Engineer: The target is the ribonuclease P protein component from Acidimicrobiia: MIWSIRERRAFEQLVRRGSRVRTTTLWCTYALDPAASPPRVAFSIGRAVGPAVVRNRVRRRLRAIVTQLELPPGWWLVGARPTVRKHTFDTLQGEVRSLMEQAR

The starting minibinder has 73 residues: DKEEKKLKKKAKKIAKKAKKEYKKLKKNGEVYDEPYKYDPGDGDIEVEVYQMDDFIAVKVRIKGKNFVFTYDQ

Predicted complex (target, then binder):
């Protein structure tokens, strides 16, 4: 289970103070916080990825993956580089798993 | 304190410029990486632009301090 980051100020604090990890296609800014359970997640999928239908598909895939893999309690901003549109679901899942292992 | 307030004002001016440049590049389809790294013309200042669904965020790092500003689309 995950929650969205709903408040602008919470997002600002995450970007201001969070730690960075990345893979070939994904990047992530995060802050671990035992009190933030379920984990709070936002996605950054820019226009360079493609039209809205493509961006929505990528967002849905990433949301499903982070929900399934059960991110640690905390605040998570997950972004994608334009090459993400070329990847399969399984490749994206592997990259998210790698982000989680780096964030430990 | 006084120094942090001065830096925040400087960061805000830079963030507005970065926002304008990012929006221009985005309109022209010329954003090739994200977060977008904006060059403020000062090698000691780092600027990144983050695209969200209904706003953008600009992070400015000056003298080891981070300032973040958000702008509606």
């Amino acid at each position: 289970m995950i929650w969205s980051i709903r408040e602008r100020r919470a997002f600002e604090q995450l970007v201001r103070r969070g730690s960075r990890v990345r893979t070939t296609t994904l990047w992530c800014t995060y802050a671990l916080d035992p009190a933030a359970s379920p984990p709070r997640v936002a996605f950054s999928i820019g226009r360079a990825v493609g039209p809205a239908v493509v961006r929505n598909r990528v967002r849905r895939r990433l949301r499903a993956i982070v929900t399934q893999l059960e991110l640690p309690p905390g605040w998570w901003l997950v972004g994608a580089r334009p090459t993400v549109r070329k990847h399969t679901f399984d490749t994206l899942q592997g990259e998210v798993r790698s982000l989680m292992e780096q964030a430990r | 304190d006084k120094e942090e307030k001065k830096l925040k004002k400087k960061a805000k001016k830079i963030a507005k410029k970065a926002k304008k440049e990012y929006k221009k590049l985005k309109k022209n389809g010329e954003v090739y990486d994200e977060p977008y790294k904006y060059d403020p013309g000062d090698g000691d200042i780092e600027v990144e632009v983050y695209q969200m669904d209904d706003f953008i965020a600009v992070k400015v790092r000056i003298k080891g301090k981070n300032f973040v500003f958000t702008y509606d689309q």

Where do they meet?

Analyst: The binder's strands cover a hydrophobic patch of target F11, V15, W27 and L77, bordered by arginines including R8, R16, R20 and R59. All structures and outcomes here are computed, and none is measured.

Engineer: Binder P35 rests on target W27, and binder F55 on target R8 and F11. Would P35W+F55V strengthen the grip?

Analyst: No, the predicted grip is far weaker, with no reliable pose. Tryptophan may crowd the loop, or valine may cover too little of F11.

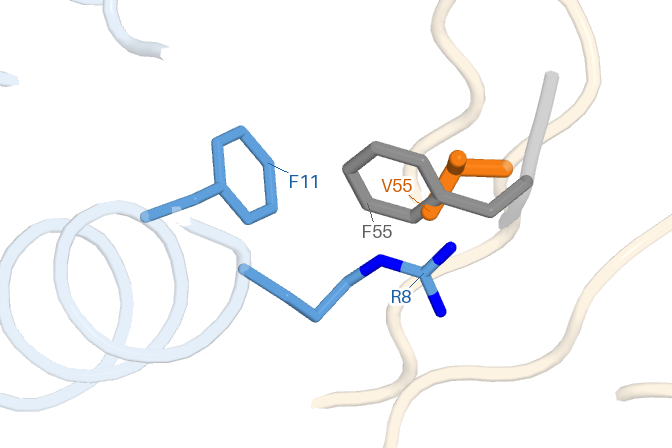
F55V is overlaid on the parent pose near target R8 and F11, with the old side chain gray, the new one orange and target residues blue. The close-ups each come from a single predicted structure, whose polar contacts are dashed; only those that persist from model to model count as bonds in the text.

Engineer: Binder E34 makes a backbone hydrogen bond to target W27, and binder E48 a salt bridge with target R20. What is the impact of E34P+E48H?

Analyst: Predicted binding strength decreases. P34 leans on target R81, H48 only grazes R20, and packing on target S44 and G46 is lost. Losing the polar links probably contributes.

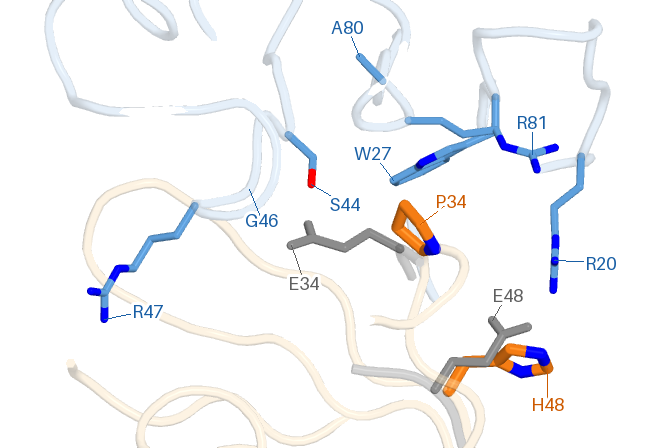
E34P+E48H is shown with target R20, W27, S44, G46 and R81.

Engineer: How's binding affected by Y32I+E34D+A57M? Besides E34's bond, binder Y32 brushes target P82, and binder A57 sits on target F11.

Analyst: Very negatively in the prediction, which finds no convincing placement. Methionine may overfill alanine's space, though the edits can't be separated.

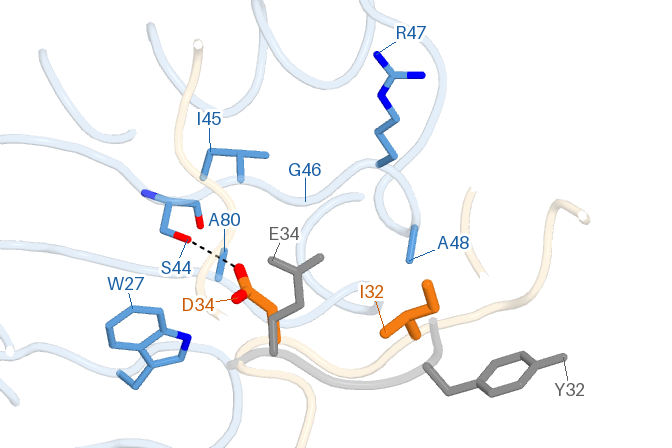
Y32I+E34D is shown with target W27, S44, R47 and A48.

Engineer: Binder Y50 lies against target V15, W27 and L77, and binder F55 against target R8 and F11. Would Y50F+F55Y tighten the hold?

Analyst: No, the modelled hold is much weaker and the pose uncertain. One ring loses a hydroxyl and the other gains one, so at least one position seems sensitive to small changes.

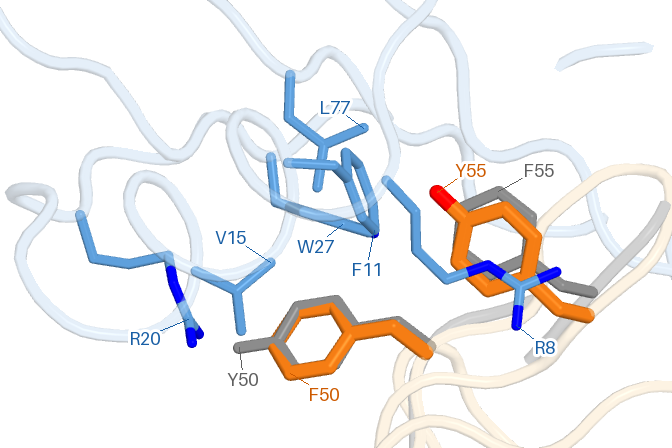
Y50F+F55Y is shown with target R8, F11, V15, W27 and L77.

Engineer: What does P35I do, replacing the proline on target W27?

Analyst: Computed binding strength drops sharply, leaving no dependable pose. Isoleucine is hydrophobic too, so proline's shape or backbone constraint probably matters.

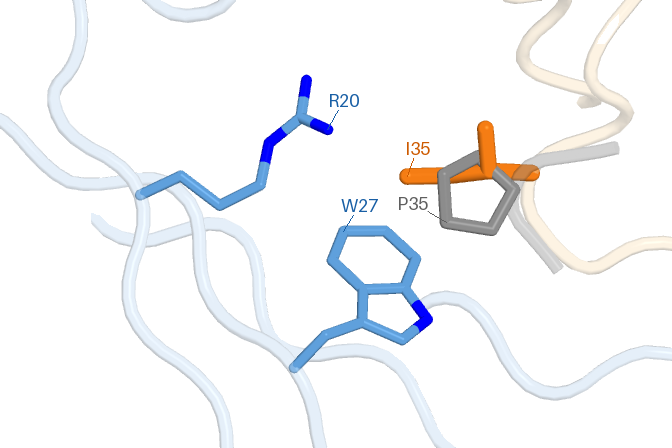
P35I is shown with target R20 and W27.

Engineer: Binder E4 forms a salt bridge with target R16, and binder F55 covers target R8 and F11. How's binding affected by E4M+F55Y?

Analyst: Very negatively, with no settled pose predicted. Both variants containing F55Y fare badly, which casts suspicion on the hydroxyl, but removing E4's charge could also be responsible.

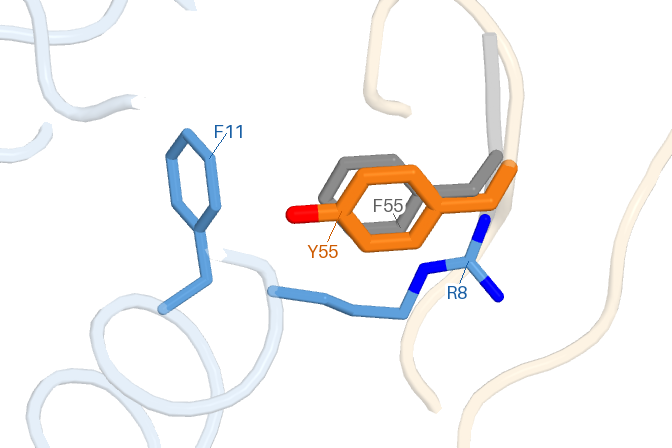
F55Y is shown with target R8 and F11.

Engineer: Binder E48 pairs with target R20, while binder Y50 covers target V15, W27 and L77. Would E48K+Y50E strengthen the grip?

Analyst: No, the expected grip is far weaker, and no trustworthy pose emerges. Lysine likely repels R20, while glutamate would bring charge onto a hydrophobic surface.

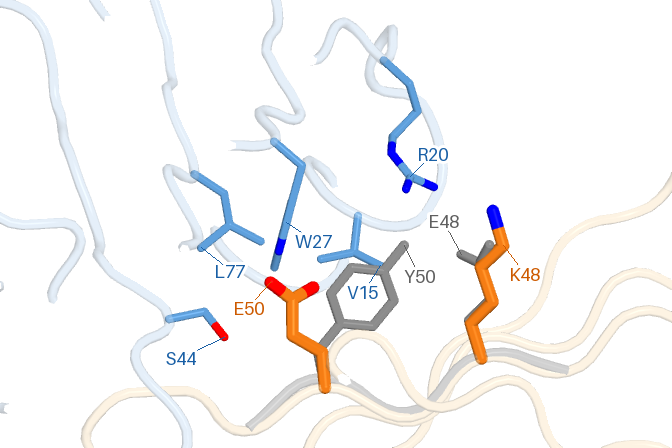
E48K+Y50E is overlaid on the parent pose near target V15, R20, W27 and L77.

Engineer: Binder K26 leans on target R47, and binder V68 nestles among target E12, V15 and R16. What is the impact of K26Q+V68Y?

Analyst: Predicted binding strength falls steeply, and the placement becomes unreliable. Tyrosine may be too large for valine's spot against the target helix, though K26Q could contribute.

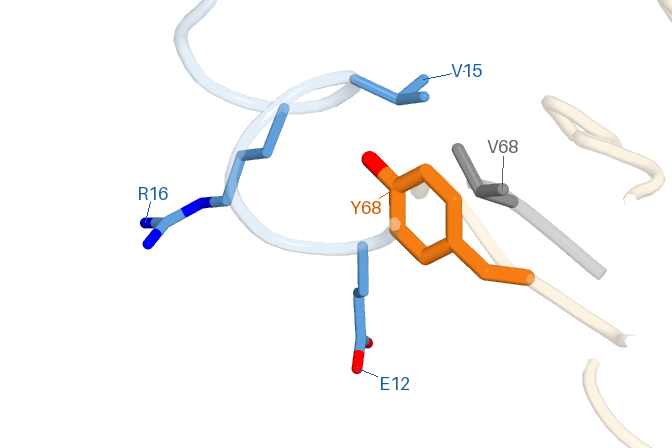
V68Y is shown with target E12, V15 and R16.

Engineer: Binder M52 touches target F11, S44 and L77. How's binding affected by M52N?

Analyst: Very positively in the prediction, and this becomes the parent sequence. N52 retains only the F11 contact. Elsewhere, binder E34 hydrogen-bonds to target S44, and binder F55 and A57 reach target E7 and V15 respectively, while some contacts with target G46, R16 and R8 disappear. A smaller, polar side chain may let the sheet settle differently, but the contacts don't readily explain so large a gain.

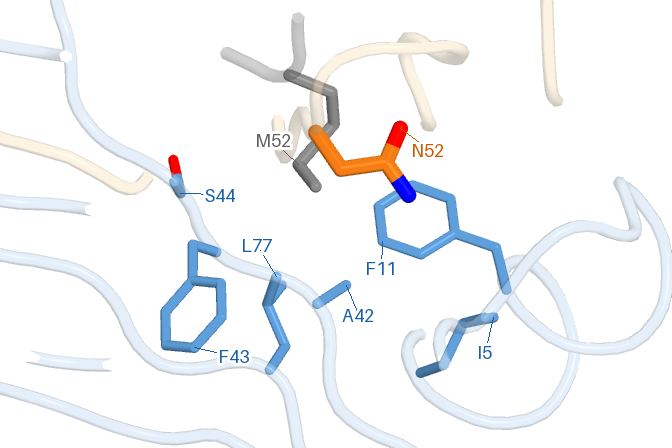
M52N is shown with target F11, A42, S44 and L77.

Engineer: Binder V31 skims target A48, and binder A57 now meets target F11 and V15. Would V31A+A57G improve the grip?

Analyst: No, the computed grip weakens. A31 only brushes target R47 and A48, and G57 hardly reaches F11. Binder K26 gains a backbone hydrogen bond to R47, but binder E34 loses its hydrogen bonds and Y50 comes off target W27. The trimmed side chains probably supply useful packing.

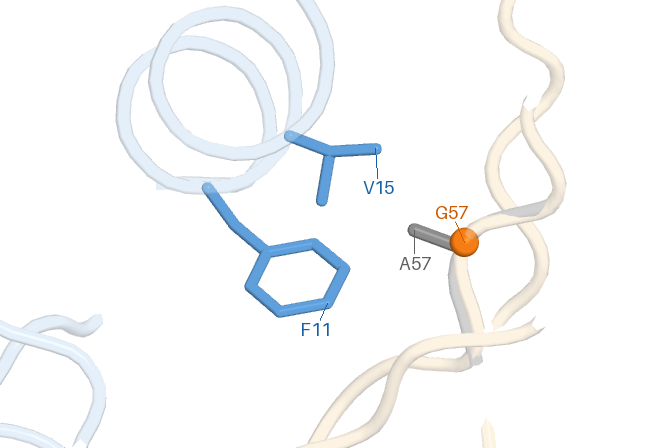
A57G is shown with target F11 and V15.

Engineer: Binder E34 bonds to target W27 and S44, and binder N52 touches target F11. What does E34V+N52D do?

Analyst: Modelled binding strength decreases. V34 keeps the W27 contacts but loses the S44 bond, while D52 sits against target F11 and A42. The cost could come from that lost bond or from charge beside a hydrophobic patch.

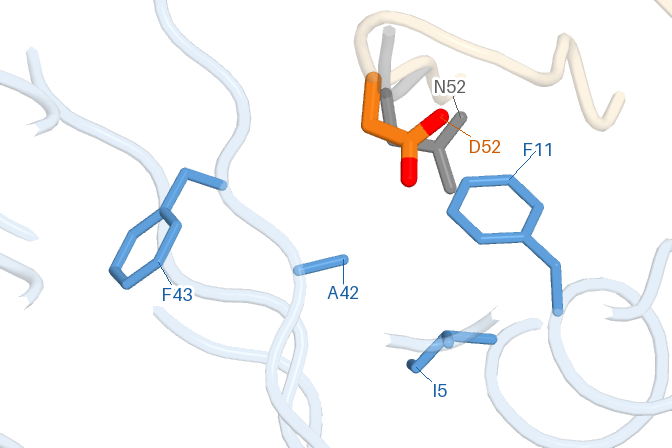
N52D is shown with target I5, F11, A42 and F43.

Engineer: Binder T70 touches target R8, bonds to it through the backbone, and hydrogen-bonds to target E12. Binder Y71 just grazes R8. How's binding affected by T70S+Y71E?

Analyst: Positively, by prediction, so both edits join the parent sequence. S70 adds a hydrogen bond to R8 and packing against E12, and binder Q51 gains a hydrogen bond to target S44. E71 still hardly meets R8. Serine may fit more closely, or glutamate may suit the positively charged surroundings.

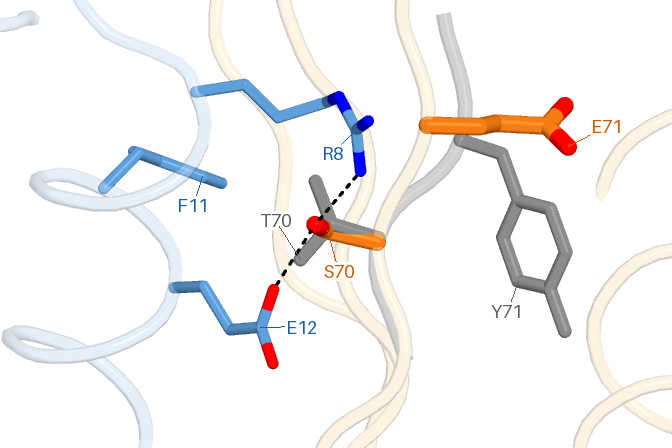
T70S+Y71E is shown with target R8, F11 and E12.

Engineer: Binder G43 sits in a loop without lasting target contact. Would G43K strengthen the grip?

Analyst: No, predicted binding stays roughly where it was, and the edit isn't kept. Lysine finds no stable partner either, presumably because it lies away from the interface.

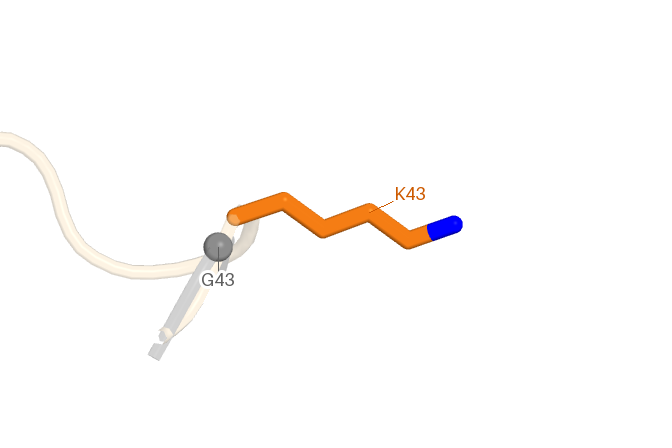
G43K is shown with no target residue close enough to draw.

Engineer: Binder E34 bonds to target W27 and S44, binder A57 meets target F11 and V15, and binder S70 bonds to target R8 and E12. What is the impact of E34W+A57F+S70H?

Analyst: Expected binding strength decreases greatly, with no credible pose. Every edit adds bulk, so crowding is plausible, but this round doesn't locate it.

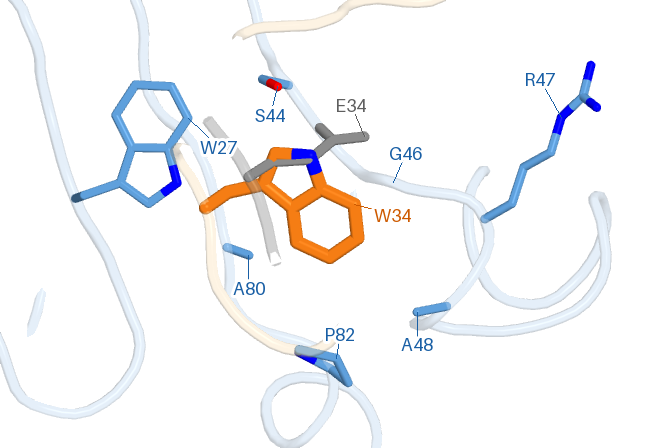
E34W is shown with target W27, S44, R47 and P82.

Engineer: Binder Y32 brushes target A48 and P82, binder D33 has no steady partner, and binder N52 now touches target F11 and A42. How's binding affected by Y32T+D33G+N52Q?

Analyst: Positively in the model, making this the parent sequence. T32 rests on P82, and G33 makes backbone hydrogen bonds to target W27 and S44. Q52 keeps its packing and bonds to the backbone of target I5. Binder V31 now touches target G46 and pairs backbone to backbone with target R47 and A48. Glycine may let the loop bend closer, and glutamine reaches farther than asparagine, but no edit earns the credit alone.

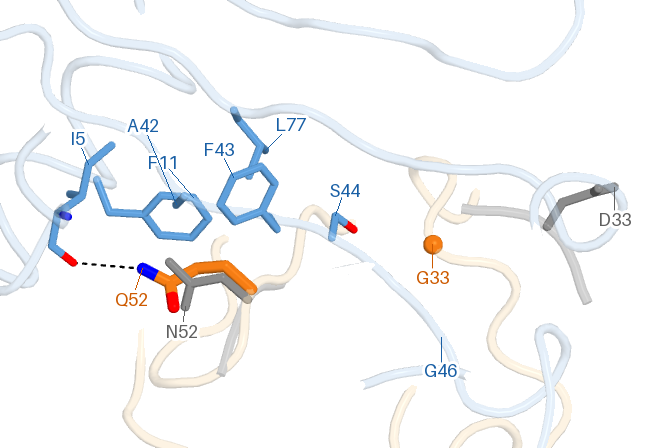
D33G+N52Q is shown with target I5, F11, A42, S44 and G46.

Engineer: Binder G29 skims target R47 and A48, binder A57 rests on target F11 and V15, and binder S70 bonds to target R8 and E12. Would G29A+A57G+S70K tighten the hold?

Analyst: No, the predicted hold is far weaker and the pose unresolved. Lysine may disrupt serine's bonds and repel R8, while glycine again removes a methyl group from the hydrophobic patch.

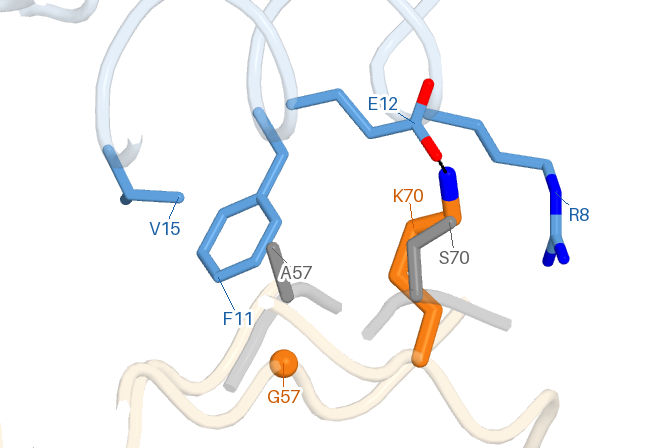
A57G+S70K is shown with target R8, F11, E12 and V15.

Engineer: Which design comes out best overall?

Analyst: The one carrying Y32T+D33G+M52Q+T70S+Y71E, predicted to bind far better than the start: DKEEKKLKKKAKKIAKKAKKEYKKLKKNGEVTGEPYKYDPGDGDIEVEVYQQDDFIAVKVRIKGKNFVFSEDQ

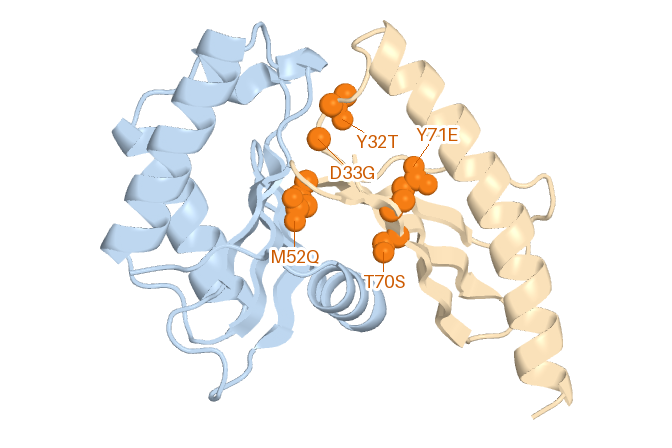
The final complex shows the target in pale blue and the binder in pale orange, with side chains that differ from the start as orange spheres.

Engineer: What does this target want from a binder?

Analyst: The predictions favor a closely fitted hydrophobic face, with binder Y50, F55, A57 and V68 over target F11, V15, W27 and L77, and proline at binder 35 against W27. They favor a neutral amide at binder 52 and a small hydroxyl side chain at 70. Around the edge, acidic binder E34, E48, D53 and D72 pair with target R81, R20, R59 and R8 respectively, while a loop containing binder V31, T32 and G33 adds packing and backbone bonds.

They disfavor replacing binder P35 or F55, adding bulk at 57, 68 or 70, shrinking 57 to glycine, placing acids at 50 or 52, and removing the acid at 48. Most of those warnings come from combined edits, so the clearest evidence is for proline over isoleucine at 35 and asparagine over methionine at 52.